Redesigning a three-helix minibinder against N-acetylornithine carbamoyltransferase

The target is N-acetylornithine carbamoyltransferase from Bacteroidota, possibly a single domain of it.

Target sequence: MVSLESATLHPLQSLTDVITISEALKTSPIQKPKPKIVLTWAPHVKPLPQCVANSFSQWMTAWNKADFVITHPEDYELSEAFTKGTTITHNQNEALKDADFVYVKNWSTFKDYGKIYESNPEWMLTNKKLTLTNNAKVMHCLPVRRNVELSDEILDGPHSIITQEAGNRVWAAQAVISEILKNNG

Starting binder: MKIEELVIEFNQTLLTSLRNGVDPDEIYDRAREELREIISKLNDEQREALYAAFDFDPFGDLV

The structures and the effects on binding described here are all computed, sensible estimates from a prediction model rather than measurements.

The first step took the starting design as the parent and made the change A31L. Ala31 sits in the binder's second helix, where its small side chain made only light contact with the target's Leu15. The predicted outcome of A31L was a complex with the target that was strongly destabilized, so the parent stayed as it was. The model could no longer place the binder with confidence, which leaves no new contacts to read. Leucine is much bulkier than alanine, and there was probably too little room for it here.

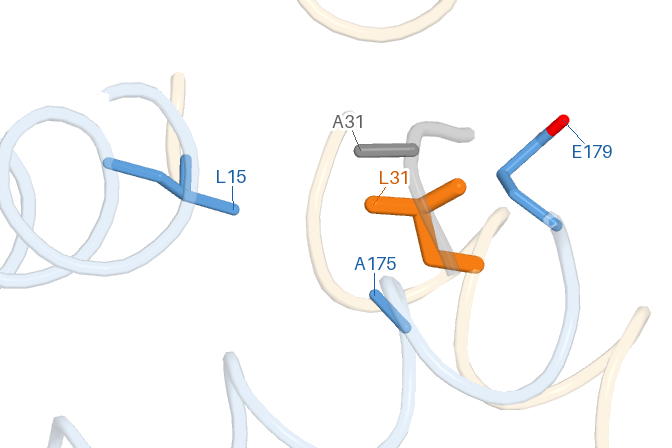
Close-up of A31L, with the old side chain in gray, the new one in orange and the target's Leu15, Ala175 and Glu179 in blue. These views use one predicted model apiece and draw its polar contacts as dashes; the description keeps to bonds found in a majority of the models.

The next step was F59V, in the short fourth helix. Phe59 reached the target only at its edge, with a slight touch on Ile177. In silico, the F59V variant's affinity improved over that of the parent, and Val59 was carried forward. The contacts do not explain the gain. Val59 had no lasting contact with the target, and two neighboring contacts disappeared from the model: binder Asp55 with target His10, and binder Phe56 with target Arg169.

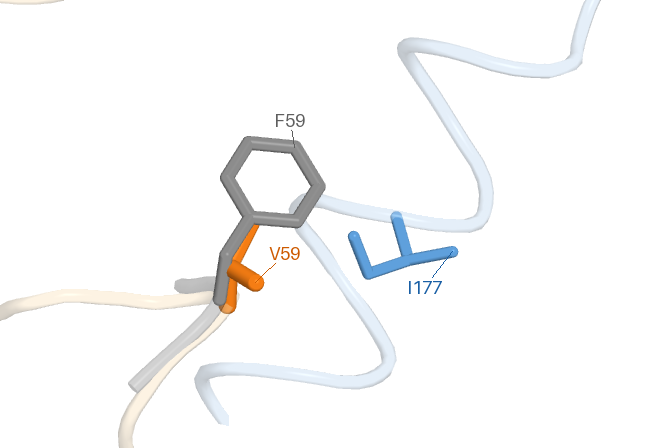
Close-up of F59V, with the target's Ile177.

With Val59 in the parent, the following step made the change F10V. Phe10 lies in the first helix, and its ring rested against the target's Pro11 and Leu12. When introduced into this binder, F10V was predicted to impair binding severely, and Phe10 was kept. No reliable placement of the binder came out of the model. Valine is hydrophobic too, but it is smaller and has no ring, so it probably could not cover the same surface.

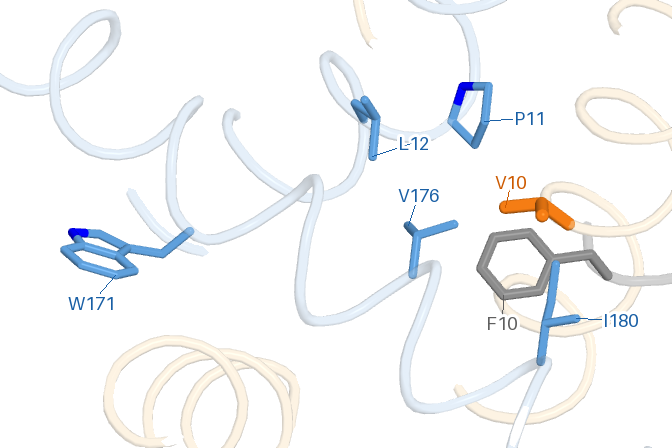
Close-up of F10V, with the target's Pro11, Leu12, Trp171, Val176 and Ile180.

Two changes came together in the next step, R32V and R36H, both in the second helix. Arg32 brushed the target's Trp171, Gln174 and Ala175, while Arg36 lay against Ala175. The paired change was predicted to be neutral for binding, and the parent kept both arginines. Val32 retained a light touch on Ala175, His36 came lightly against Glu179 and Asn183, and the backbone of binder Asp55 gained a hydrogen bond to target Arg169. The contacts given up were mostly slight, which may be why so little changed, although opposite effects of the two could also have canceled.

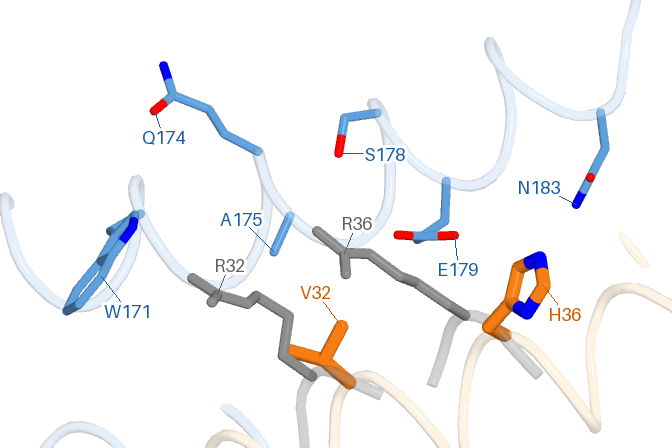
Close-up of R36H and R32V, with the target's Trp171, Gln174, Ala175, Ser178, Glu179 and Asn183.

The next step also paired two changes in the second helix, D25K and Y28W. Asp25 formed a salt bridge with the target's Lys26, and Tyr28 sat against Ile19 and Trp171. For binding to the target, the pair was predicted to be detrimental, and neither was kept. Lys25 found a new salt bridge with target Glu23 and also touched Ile19. Trp28 moved onto Leu12, Leu15, Ala172 and Ala175. The binder shifted as a whole, and Ala31 lost Trp171 while Ile39 and Tyr51 lost Val176. The bulk of tryptophan may have driven the shift, but the pair does not show which change did the harm.

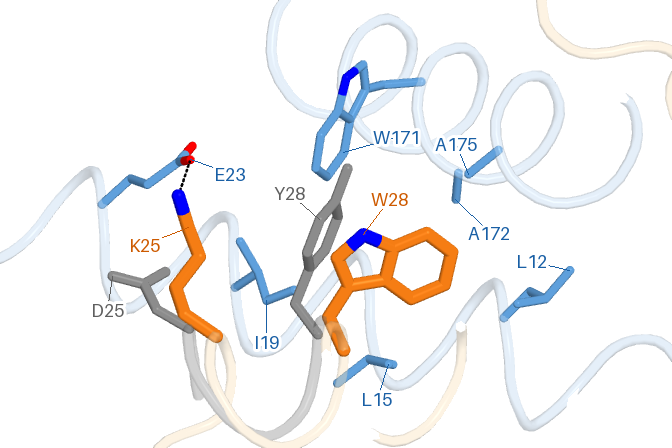
Close-up of Y28W and D25K, with the target's Leu12, Leu15, Ile19, Glu23, Trp171, Ala172 and Ala175.

F54P came next, in the third helix. Phe54 rested on the target's Pro11 and Leu12, the same two residues that Phe10 covers from the first helix. Our model estimated that F54P greatly diminished binding, and the parent kept Phe54. Pro54 had only a faint contact with His10, the binder shifted, and contacts from Ala31, Tyr51 and Phe56 were lost along with it. Proline is much smaller than phenylalanine and has no aromatic ring, so it probably left the Pro11 and Leu12 surface poorly covered.

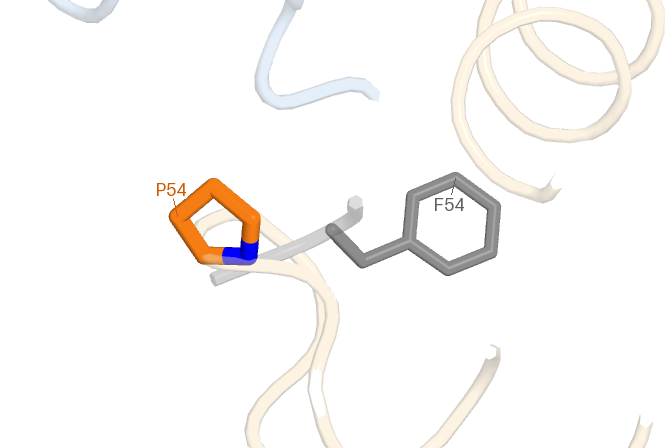
Close-up of F54P, with the old binder laid onto the new pose; no target residue is close enough to be drawn.

The next step, L18M, returned to the first helix. Leu18 nestled among the target's Trp59, Ala62 and Trp63. The predicted outcome of L18M was a heavily destabilized complex with the target, and Leu18 stayed. The model gave no placement it could trust. Methionine is hydrophobic and close to leucine in size, so lost greasiness is an unlikely cause. The difference in shape, branched against unbranched, may matter at this spot.

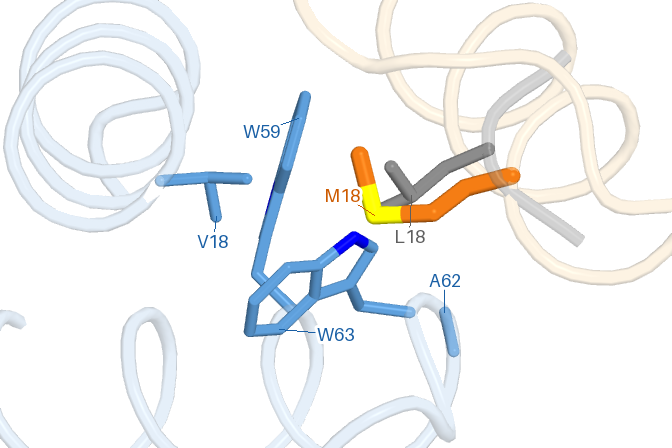
Close-up of L18M, with the target's Val18, Trp59, Ala62 and Trp63.

L62I followed, in the fourth helix, where Leu62 contacted the target's Ala173 and Ile177. In silico, the L62I variant's affinity declined relative to the parent, which was left unchanged. Ile62 kept no lasting hold on the target, and the binder shifted. Tyr51 picked up Ile177, but Ala31 lost Trp171, and Phe56 lost Leu12 and Ala172. Isoleucine has the same atoms as leucine in a different branching, so shape again looks like the likelier cause.

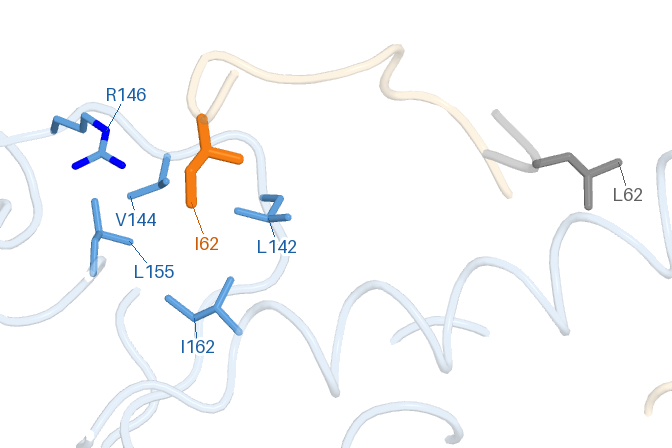
Close-up of L62I, with the old binder laid onto the new pose and the target's Leu142, Val144, Arg146, Leu155 and Ile162.

The next step came back to position 25 with D25F alone. As before, Asp25 held a salt bridge with the target's Lys26, near the start of the second helix. When introduced into this binder, D25F was predicted to improve binding, and Phe25 joined Val59 in the parent. Phe25 spread over the target's Ile19, Ser22, Glu23 and Lys26, and the side chain of Tyr28 gained a hydrogen bond to the backbone of Asn168. The broader, partly hydrophobic contact probably outweighed the lost salt bridge.

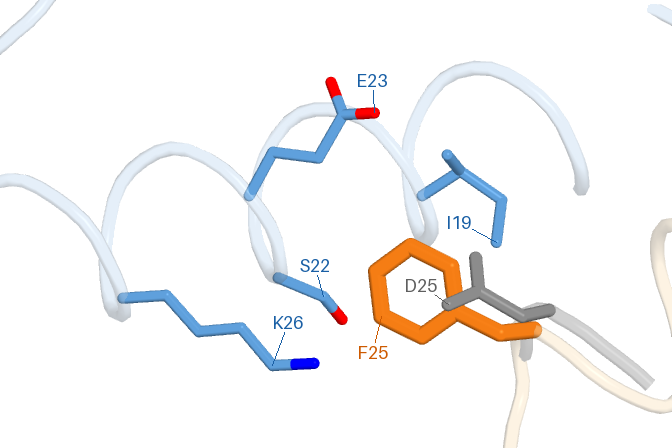
Close-up of D25F, with the target's Ile19, Ser22, Glu23 and Lys26.

The following step combined D55G and F56R, in the loop after the third helix. Asp55 lightly touched the target's His10 and Arg169, while Phe56 sat on Ala172, Ala173 and Val176. The combined change was predicted to hurt binding badly, and the parent kept both residues. Neither Gly55 nor Arg56 held a stable contact, the binder shifted, and Leu35 lost Ala172 and Ala175. A charged arginine is a poor match for a surface of alanine and valine, though the loss of Asp55 may have contributed.

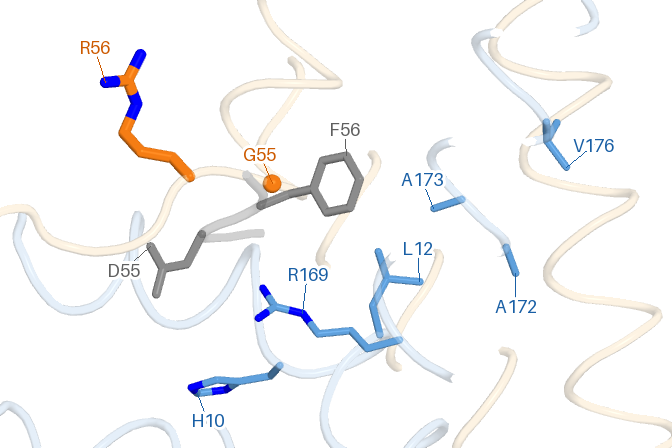
Close-up of F56R and D55G, with the target's His10, Leu12, Arg169, Ala172, Ala173 and Val176.

F56H and L62A were then made together. Phe56 still covered Ala172, Ala173 and Val176, and Leu62 still met Ala173 and Ile177. For binding to the target, this pair was predicted to be detrimental, and it was not carried forward. Both new side chains lost their lasting contacts, and the binder shifted. Histidine is more polar than phenylalanine and alanine is smaller than leucine, so both probably weakened the hydrophobic contact, in shares that cannot be separated.

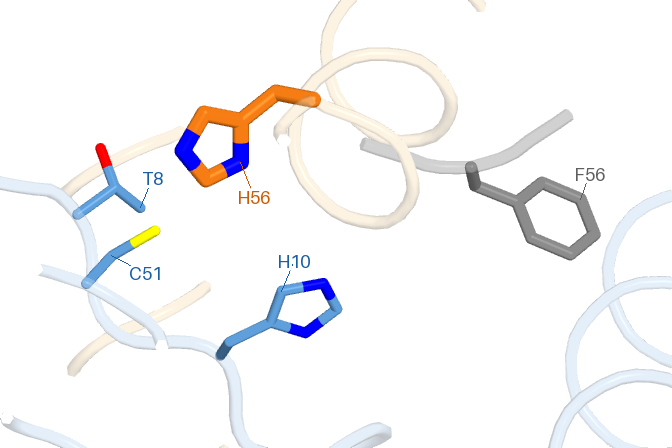
Close-up of F56H, with the old binder laid onto the new pose and the target's Thr8, His10 and Cys51.

The next step joined I39L, in the second helix, with F56E. Ile39 contacted the target's Ala175, Val176 and Glu179, and Phe56 had the same alanine and valine neighbors as before. Our model estimated that the pair diminished binding by a wide margin, so the parent did not change. Leu39 lost its stable contact, and Glu56 ended near the target's own Glu5, a residue of like charge. The binder shifted, and Leu35 lost Ala172. Negative charge in place of an aromatic ring is a likely part of the problem, but I39L may share the blame.

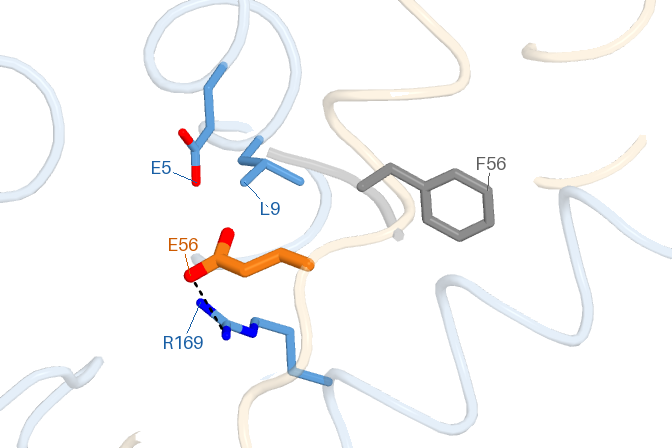
Close-up of F56E, with the old binder laid onto the new pose and the target's Glu5, Leu9 and Arg169.

P24I and Y28R were the next changes, both in the second helix. Pro24 touched the target's Val18 and Trp63. Tyr28 lay on Ile19 and Trp171, with its side chain hydrogen-bonded to the backbone of Asn168. The predicted outcome of the pair was a more stable complex with the target, and both changes entered the parent. Ile24 met Leu15, Val18 and Ile19, and Arg28 stayed on Ile19 and Trp171 without the hydrogen bond. Isoleucine suits that hydrophobic cluster and may account for the gain, but the pair does not settle which change mattered.

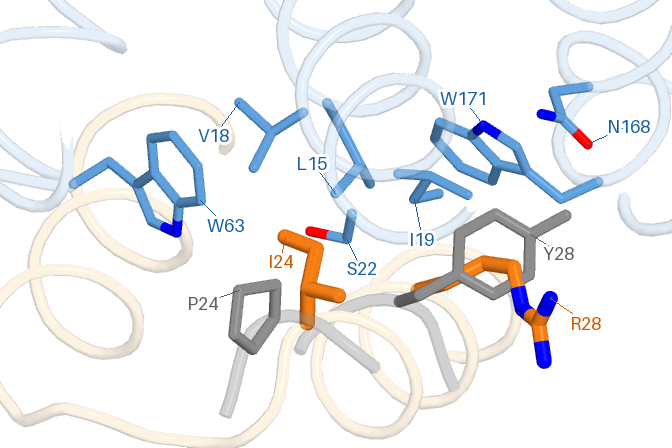
Close-up of P24I and Y28R, with the target's Leu15, Val18, Ile19, Ser22, Trp63, Asn168 and Trp171.

The next step paired L18A with I27V. Leu18 was still set among Trp59, Ala62 and Trp63, and Ile27, in the second helix, just grazed Leu15. In silico, the double variant's affinity fell far below that of the parent, which was retained. Ala18 kept Trp59 and Ala62 but lost Trp63. Val27 made only light contacts, the binder shifted, and Asn11 lost its hydrogen bond to Trp59. Alanine is probably too small to fill the space leucine occupied, although I27V cannot be excluded as a contributor.

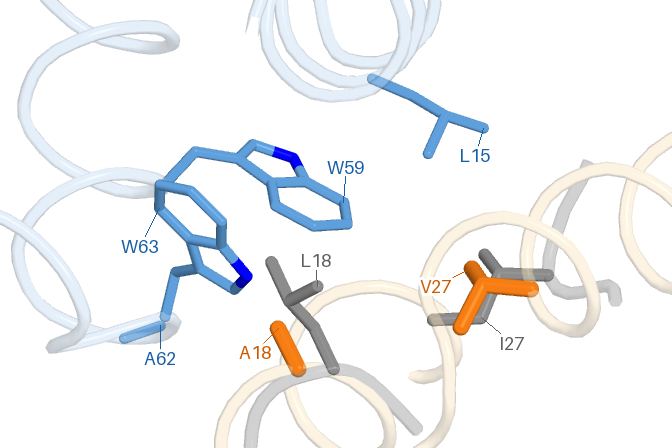
Close-up of L18A and I27V, with the target's Leu15, Trp59, Ala62 and Trp63.

L14V and L35A were made together next. Leu14, in the first helix, leaned on the target's Trp59, and Leu35, in the second, on Ala172 and Ala175. When introduced into this binder, the pair was predicted to impair binding severely, and both leucines stayed. Val14 still met Trp59, while Ala35 faced Gln174 and Ile177 in a different pose. Both changes trim a hydrophobic side chain, which may have loosened the fit, but the data do not divide the effect between them.

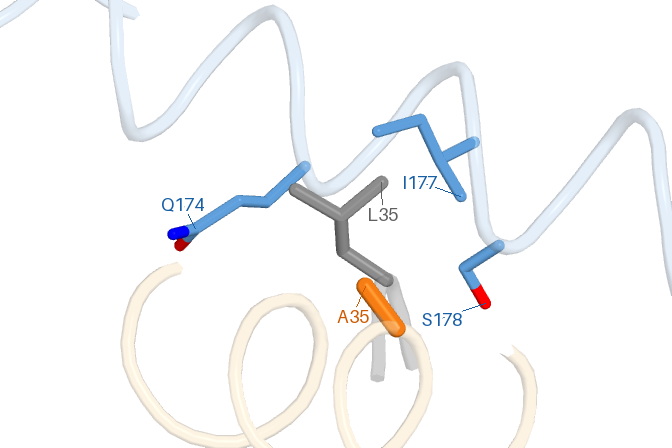
Close-up of L35A, with the old binder laid onto the new pose and the target's Gln174, Ile177 and Ser178.

The next step, R28W, tested position 28 by itself. Arg28 lay against the target's Ile19 and Trp171. The R28W change was predicted to hurt binding badly, and Arg28 was kept. Trp28 held on to both residues and added Leu15 and Ala172, so its own contacts do not explain the loss. Elsewhere the binder shifted, and both Phe10 and Ala31 lost Trp171. Tryptophan's bulk may have displaced these neighbors.

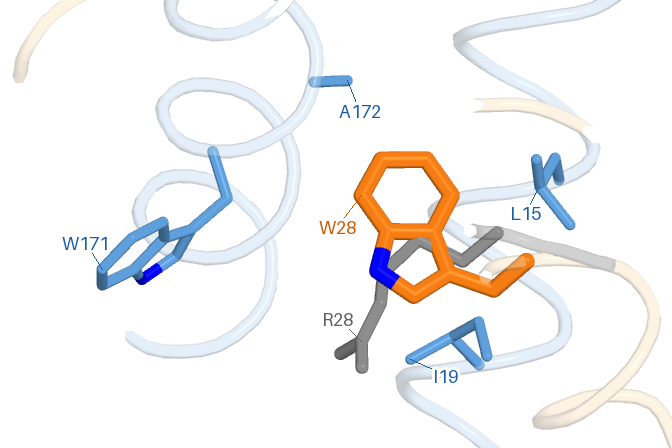
Close-up of R28W, with the target's Leu15, Ile19, Trp171 and Ala172.

The best design overall was therefore the parent carrying F59V, D25F, P24I and Y28R, predicted to bind far better than the starting design.

Final binder: MKIEELVIEFNQTLLTSLRNGVDIFEIRDRAREELREIISKLNDEQREALYAAFDFDPVGDLV

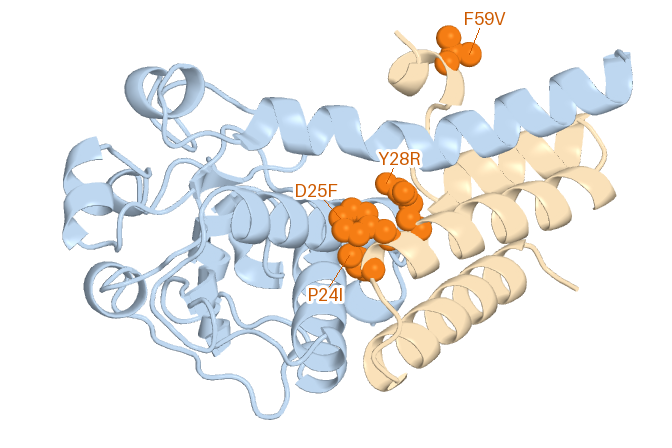
The whole final complex, with the target in pale blue, the binder in pale orange and the side chains that differ from the start as orange spheres.

What the predictions favor is a binder that covers a largely hydrophobic groove on this target. From the first helix, position 10 wants phenylalanine against Pro11, Leu12 and Trp171, and position 18 wants leucine between Trp59 and Trp63, since even methionine was predicted to fail there. Asn11 adds hydrogen bonds to Gln58 and Trp59, though it was never varied. In the second helix, position 25 favors a broad aromatic side chain over aspartate, and isoleucine at 24 looks suitable, though it was tried only alongside Y28R. Position 31 should stay small. Position 28 accepted tyrosine or arginine, whereas tryptophan fared poorly both times, once with a partner change. Arg32 and Arg36 seemed replaceable as a pair.

Toward the end of the chain, phenylalanine is favored at 54, and leucine at 62 over isoleucine. Phenylalanine at 56 also looks important, since arginine, histidine and glutamate all accompanied losses, but each came with another change. Leu14, Leu35 and Ile39 are best left alone until they are tested singly. The things to avoid are charge facing the Ala172 to Val176 surface, trimmed side chains near Trp59 and Trp63, and added bulk where the second helix lies close to Trp171.